Engineer: The target is a putative transcriptional regulator from Alphaproteobacteria, possibly just one domain of it: MRLIVRLRAHREAAGLTQAALADAVGVSRKTVNTIENGVFVPSTELALRLAAALGARVEDLFALPPD

The starting binder is a nanobody, numbered sequentially along its chain: QVQLQESGGGLVQAGGSLTLSCAVSGLISSINSVGWFRQAPGKEREFVAAIKWSDGSTYYTDSVKGRFTISRDNAKNTVFLQMNSLKPEDTAVYYCAAGVRIPLAGTPLFRIRKYWGQGTQVTVSS

Here is the predicted structure of the unmutated complex.
Amino acid sequence: MRLIVRLRAHREAAGLTQAALADAVGVSRKTVNTIENGVFVPSTELALRLAAALGARVEDLFALPPD
Amino acid sequence: QVQLQESGGGLVQAGGSLTLSCAVSGLISSINSVGWFRQAPGKEREFVAAIKWSDGSTYYTDSVKGRFTISRDNAKNTVFLQMNSLKPEDTAVYYCAAGVRIPLAGTPLFRIRKYWGQGTQVTVSS
């Protein structure tokens, strides 16, 4: 089962670079990049922090495929 | 406090073009980005395009790249969305949104607070 990741779209909507979003939630830029590219699945806590930082819901950023 | 007013929506044939405008007022200096989201009936609101206030960098969702262009007139504090090659799937209420960076006291961390316009209807007929 693959995670659908929409983090890049919401980060870009906020006008933030990967580095700026990383600063907002206290992680490395590489961590943001690997989440956006589907290489790394964030913890629940990090997903919640990303959603709060972007003014979004977690399900706006991350979803499971319909089935 | 930031206020946003959209205009330019309407009915257009598939393949046609439309330009949306968003007039921005209030505390302009606090804005980090201005952009557009859209919401079709029965669907969640989705990101379309944004422009970073400080340097004019632009961002687009994949489905509109090459068809939509976001731009800004600094003298009038107005953001435009030029929509070309419109498809029925582009039918939605389009919302202008501004993101304001809010620092978290005592830390280098911050959050984005969004301000929203009223929305303008775009309908693309086949």

How does it sit on the target?

Analyst: It has no placement we can trust. Every structure and binding change here is computed, with none of it measured.

Engineer: With Leu109Ala, in the binder's CDR3 loop, is binding tightened or loosened?

Analyst: Seemingly neither, in the prediction. Shortening this greasy side chain leaves the nanobody as unsettled as before, so there are no dependable contacts to compare. Leu109 stays.

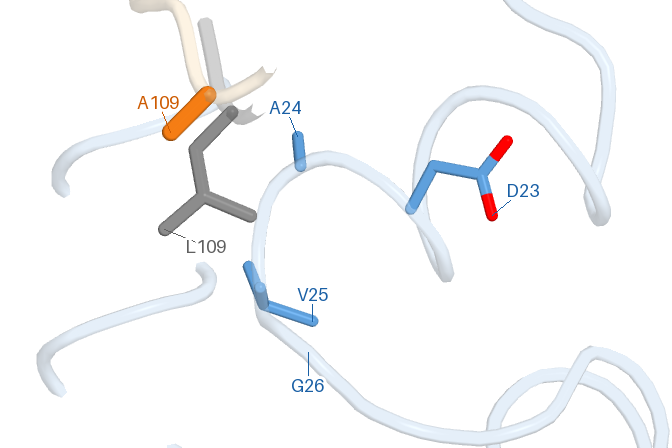
Leu109Ala near target Asp23, Ala24, Val25 and Gly26, with the old side chain gray, the new one orange and the target's residues blue. Here and below, any dashes link polar atoms that lie close in one sampled model; the text goes by what most predictions agree on, which may be fewer bonds.

Engineer: Pick the word for Gly99Phe, also in CDR3: stronger binding or weaker?

Analyst: Stronger, as modelled. The nanobody now takes a definite position, with Phe99 lying against the target's helical Ala13 and Ala14. Glycine has no side chain to offer, whereas a flat, nonpolar ring can cover those small methyl groups, which plausibly anchors the binder. This becomes the current lead.

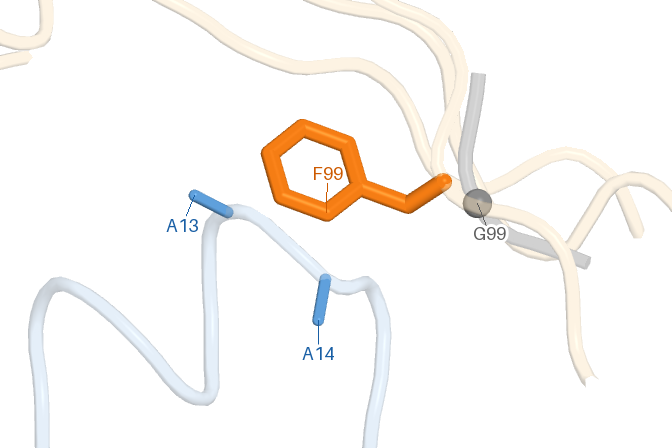
Gly99Phe with target Ala13 and Ala14.

Engineer: Does binding survive Phe110Tyr, further along CDR3, intact?

Analyst: No, it is predicted to weaken. Phe110 nestles against the target's Leu16, Ala20 and Ala24, but with tyrosine the pose becomes uncertain. That patch is nonpolar, so the added hydroxyl may be crowded or lack a hydrogen-bond partner. We keep Phe110.

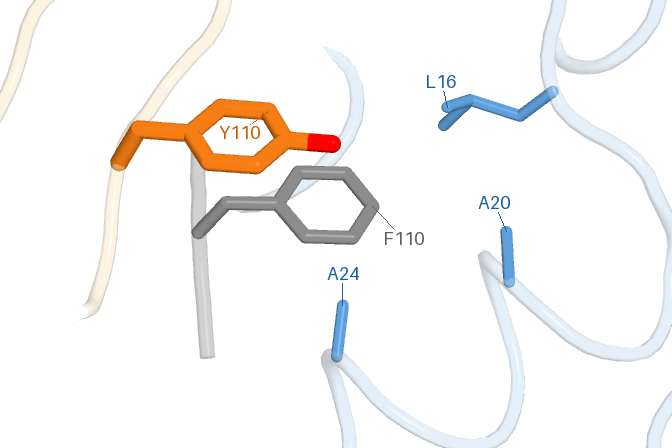
Phe110Tyr with target Leu16, Ala20 and Ala24.

Engineer: What's the binding outcome of Phe110Tyr together with Lys114Asp, both in CDR3?

Analyst: A large predicted reduction. In the current lead, Phe110 covers that nonpolar patch and Lys114 hydrogen-bonds to the backbone of target Gly55; the variant has no reliable placement. Tyrosine alone costs less, which suggests that the short, negative aspartate adds harm, perhaps because it cannot donate that hydrogen bond. Both swaps are dropped.

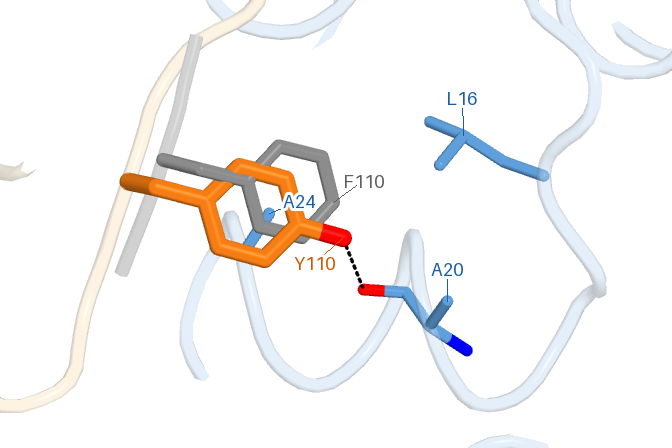
Phe110Tyr, one of the paired swaps, with target Leu16, Ala20 and Ala24.

Engineer: Does Ala50Trp, in CDR2, tighten binding or loosen it?

Analyst: It loosens it, by the look of the model. The binder's Ala50 touches the target's Ala13, and with tryptophan the complex no longer settles. Two alanines in contact leave little space, so the bulky rings probably hold the surfaces apart. Ala50 stays.

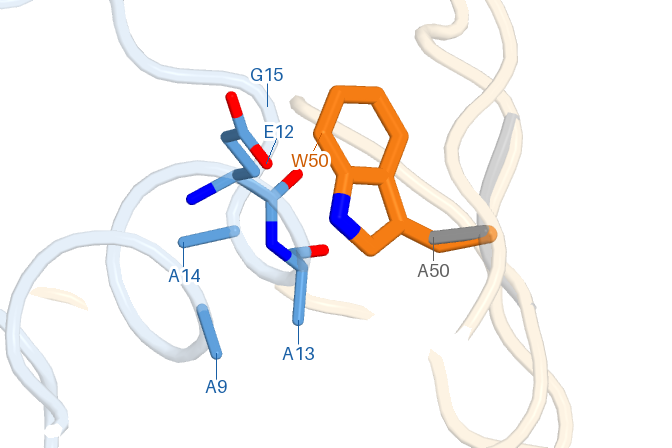
Ala50Trp laid onto the earlier design's pose, with target Ala9, Glu12, Ala13, Ala14 and Gly15.

Engineer: Is the Thr107Arg variant, changed in CDR3, stronger or weaker?

Analyst: Much stronger, the prediction says. Thr107 has no consistent contact, while Arg107 hydrogen-bonds to the backbone of target Asp23 and rests on Val25 and Gly26. Its neighbours join in: the binder's Pro108 meets Ala52 and Ala53, and its Leu109 meets Asp23. Arginine's long stem and hydrogen-bonding tip seem to seat this whole stretch of loop. It joins Phe99 in the current lead.

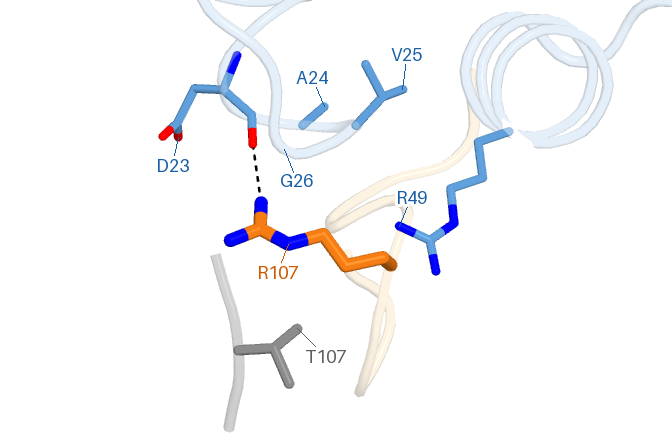
Thr107Arg, with the old binder laid onto the new pose, beside target Asp23, Ala24, Val25, Gly26 and Arg49.

Engineer: Does binding come through Phe99Tyr intact?

Analyst: No, the modelled binding weakens. Tyrosine lies on target Ala13 and Ala14 just as phenylalanine does, so the contacts don't explain the loss. A polar hydroxyl may simply be unwelcome there. Phe99 remains.

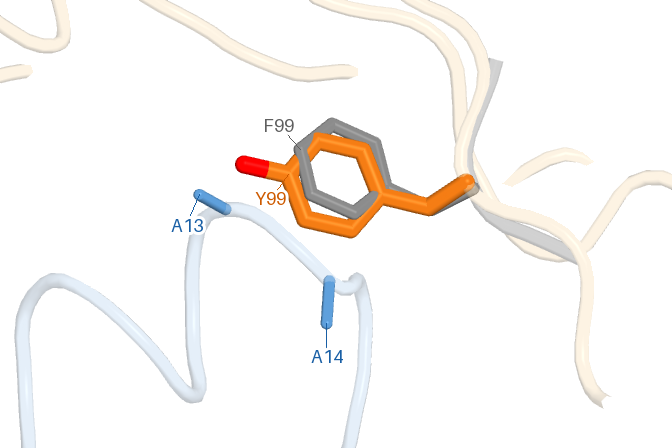
Phe99Tyr with target Ala13 and Ala14.

Engineer: What comes of Asn32Gly, in CDR1?

Analyst: No meaningful shift in predicted binding. Asn32 hydrogen-bonds to the backbone of target Ala14 and Gly15, and glycine keeps no lasting contact. Those bonds appear dispensable, perhaps because water serves about as well. With nothing gained, the current lead keeps Asn32.

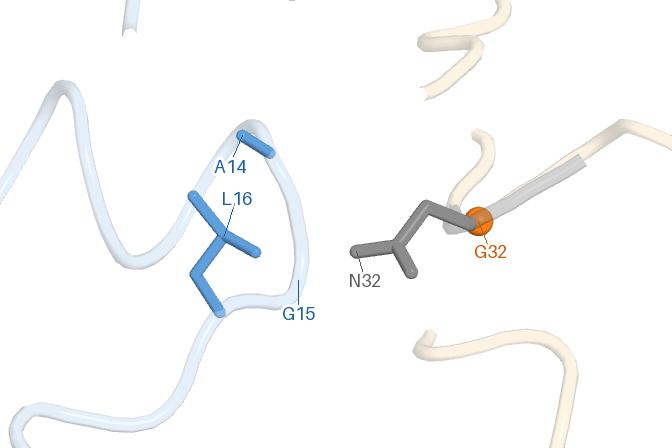
Asn32Gly with target Ala14, Gly15 and Leu16.

Engineer: With Tyr59Lys, in CDR2, is binding tightened or loosened?

Analyst: Apparently neither, as computed. Tyr59 leans on the target's Glu12; lysine does too, and adds a salt bridge to it. Meanwhile the binder's Lys52 loses touch with target Gly15. That loss may offset the gain, or the charge pair may be worth little once both partners shed water. Tyr59 stays.

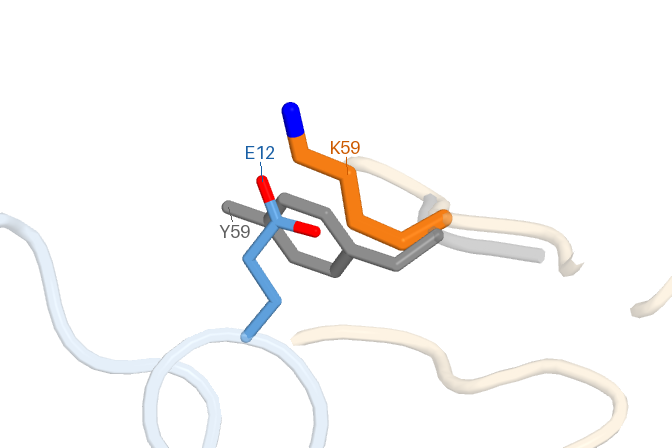
Tyr59Lys with target Glu12.

Engineer: Stronger or weaker for Ala105Pro plus Lys114His, both in CDR3?

Analyst: Stronger, in the model. Position 105 makes no regular contact before or after, though proline could stiffen the loop. Lys114's hydrogen bond to the target's Gly55 backbone gives way to one from His114 to the Leu54 backbone. In the binder's framework, Phe37 gains contact with Ala13, and Phe47 with Ala9 and Glu12, while Lys52 in CDR2 leaves Gly15. The step doesn't separate the swaps, so the credit belongs to the pair, and both enter the current lead.

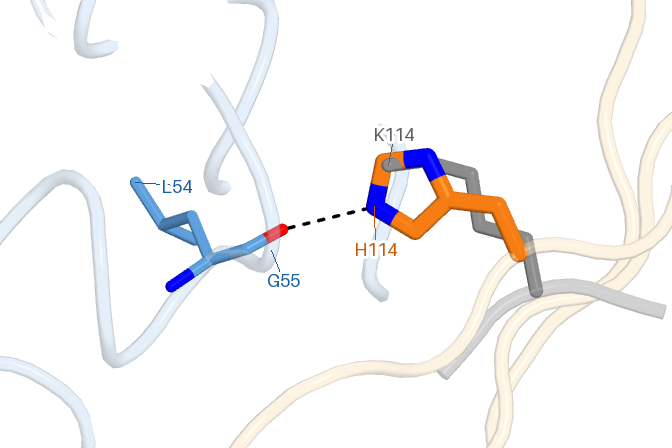
Lys114His, one of the paired swaps, with target Leu54 and Gly55.

Engineer: Does binding survive Ser33Phe, in CDR1?

Analyst: No, it is expected to weaken sharply. Ser33 hydrogen-bonds to the backbone of target Ala13, Ala14 and Gly15, where a helix runs into a loop. Phenylalanine has no hydroxyl and is probably too big for that spot, and the variant finds no convincing position. We retain Ser33.

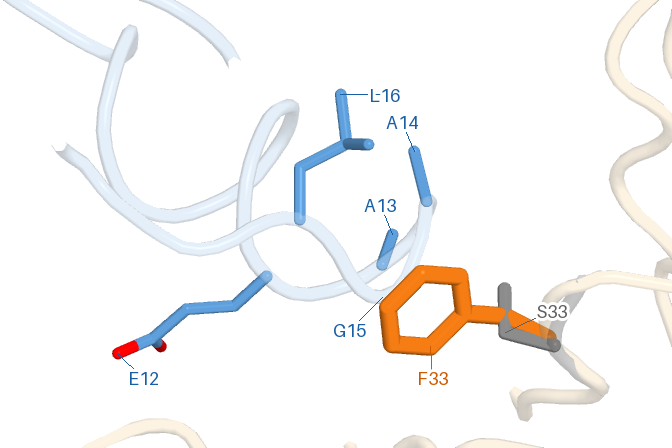
Ser33Phe laid onto the earlier design's pose, with target Glu12, Ala13, Ala14, Gly15 and Leu16.

Engineer: What's the binding outcome of Tyr59Trp in CDR2 with Pro108Glu in CDR3?

Analyst: A large reduction, as modelled. Trp59 keeps tyrosine's contact with target Glu12 and also reaches Gly15, whose backbone gains a hydrogen bond from the binder's Lys52. But where Pro108 sits against Ala52 and Ala53, Glu108 only grazes Asp23 and Ala24. The binder's Arg107 also comes off Val25 and Gly26, and its Leu109 loses a backbone-to-backbone hydrogen bond with Ala24.

Losing proline's rigidity and putting a negative charge near Asp23 could unseat the loop, though neither swap is seen alone. Neither is kept.

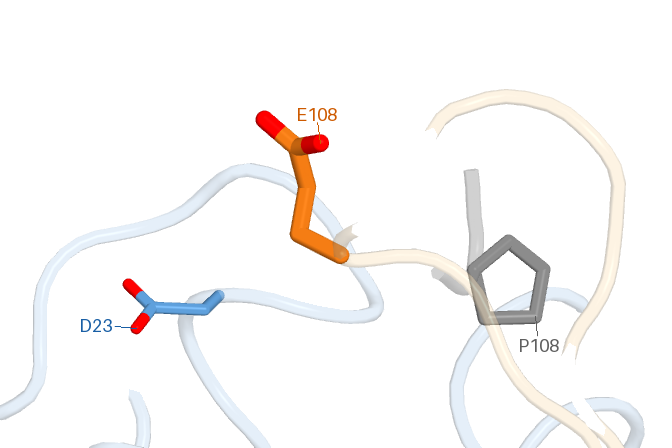
Pro108Glu, with the old binder laid onto the new pose, beside target Asp23.

Engineer: Does Phe99Arg tighten binding or loosen it?

Analyst: It loosens it, going by the prediction. Phenylalanine covers target Ala13 and Ala14, whereas arginine touches only Ala14. The binder's Asn32 and Ser33 also lose their hydrogen bonds to the Gly15 backbone. Its Tyr59 picks up contact with Gly15, and its His114 touches Gly55 and bonds to that backbone, but these evidently don't compensate. A flexible, charged chain seems a poor cover for the alanines, so Phe99 stays.

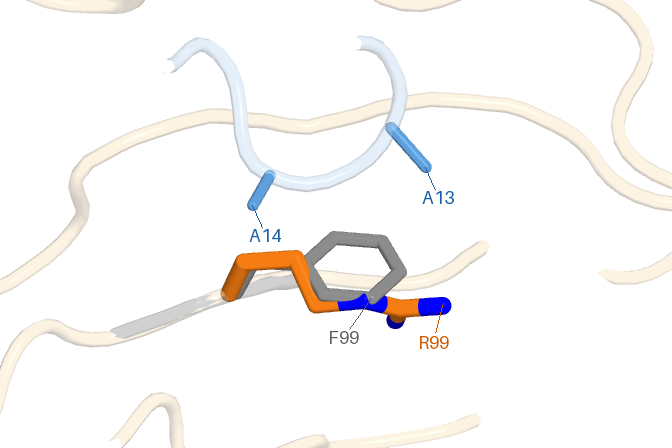
Phe99Arg with target Ala13 and Ala14.

Engineer: Pick the word for Ser33Thr in CDR1 with Arg107Ser in CDR3: stronger or weaker?

Analyst: Far weaker, as computed. In the current lead, Ser33 bonds to the target's backbone from Ala13 to Gly15, while Arg107 lies on Val25 and Gly26 and uses its own backbone to hydrogen-bond with Arg49. The variant has no dependable pose. Threonine's extra methyl may crowd position 33, and serine lacks arginine's reach at 107, but we can't divide the blame. Both are discarded.

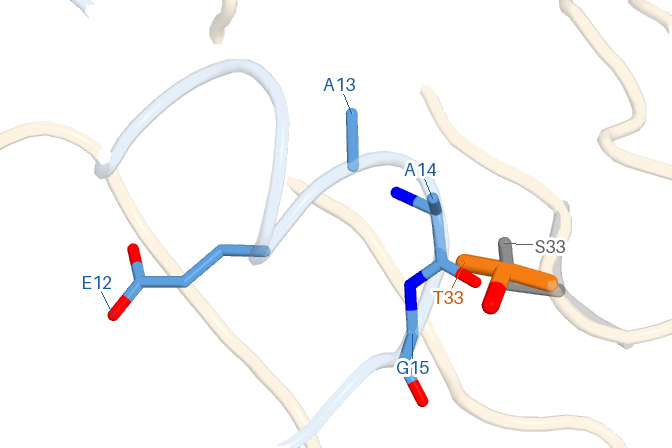
Ser33Thr, one of the paired swaps, laid onto the earlier design's pose with target Glu12, Ala13, Ala14 and Gly15.

Engineer: Is binding intact after Ser33Tyr?

Analyst: No, predicted binding falls steeply. The pose turns uncertain again, leaving no sign of serine's hydrogen bonds to target Ala13, Ala14 and Gly15. Tyrosine has a hydroxyl, but at the far end of a ring. Taken with phenylalanine, this suggests the site needs a small side chain with its donor close in. Ser33 remains.

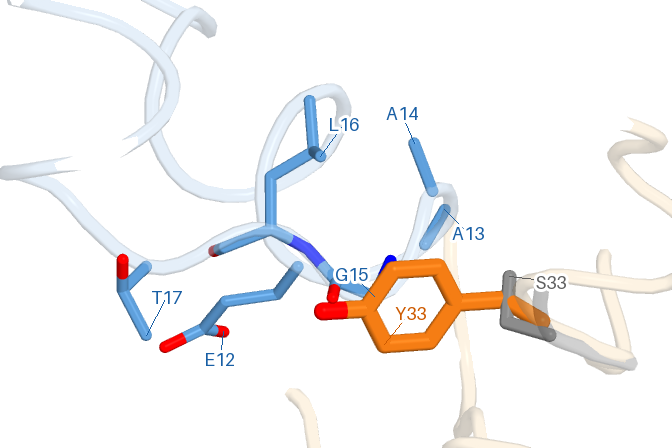
Ser33Tyr laid onto the earlier design's pose, with target Glu12, Ala13, Ala14, Gly15, Leu16 and Thr17.

Engineer: What does Phe99Trp do to binding?

Analyst: It brings a predicted reduction. Tryptophan still covers target Ala13 and Ala14, and the binder's Lys52 regains Gly15. However, Ser33 loses its hydrogen bonds to Ala14 and Gly15, and Phe37 lifts off Ala13. The larger ring system probably displaces its neighbours, so we keep phenylalanine.

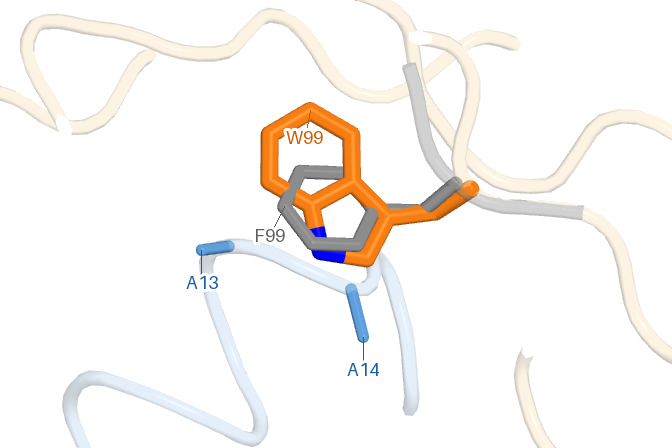
Phe99Trp with target Ala13 and Ala14.

Engineer: Which design comes out best overall?

Analyst: The one carrying Gly99Phe, Ala105Pro, Thr107Arg and Lys114His. It is predicted to bind far better than the starting nanobody, with a well-defined interface. Its sequence is: QVQLQESGGGLVQAGGSLTLSCAVSGLISSINSVGWFRQAPGKEREFVAAIKWSDGSTYYTDSVKGRFTISRDNAKNTVFLQMNSLKPEDTAVYYCAAFVRIPLPGRPLFRIRHYWGQGTQVTVSS

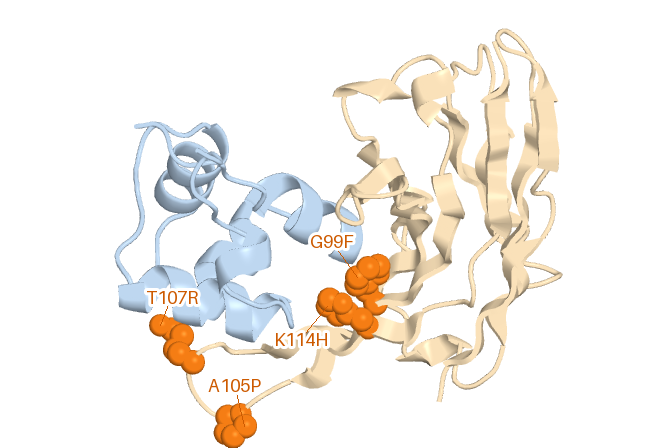
The whole final complex, with the target pale blue, the binder pale orange and the side chains that differ from the start as orange spheres.

Engineer: So what does this target want from a binder?

Analyst: The predictions favor close nonpolar cover of its alanine-rich helices, plus hydrogen bonds to its backbone. Around target Ala13 and Ala14, that means phenylalanine at binder position 99, a small alanine at 50 and a compact hydrogen-bonding serine at 33, supported by framework Phe37 and Phe47. Positions 32 and 59 look more forgiving.

Further along CDR3, they favor the long Arg107 over target Val25 and Gly26, Pro108 against Ala52 and Ala53, and the nonpolar Phe110 on Leu16 and Ala24. The binder's Leu109 and Ile112 pair backbone to backbone with Ala24 and Ala53 respectively, and Ile112 also touches Ala14, Leu16 and Leu54. His114, bonding to the Leu54 backbone, is favored together with Pro105.

They count against bulky rings at 33 or 50, a hydroxyl on the ring at 99 or 110, and tryptophan or arginine at 99. Acidic side chains at 108 and 114 also look worth avoiding, though that evidence comes only from paired swaps.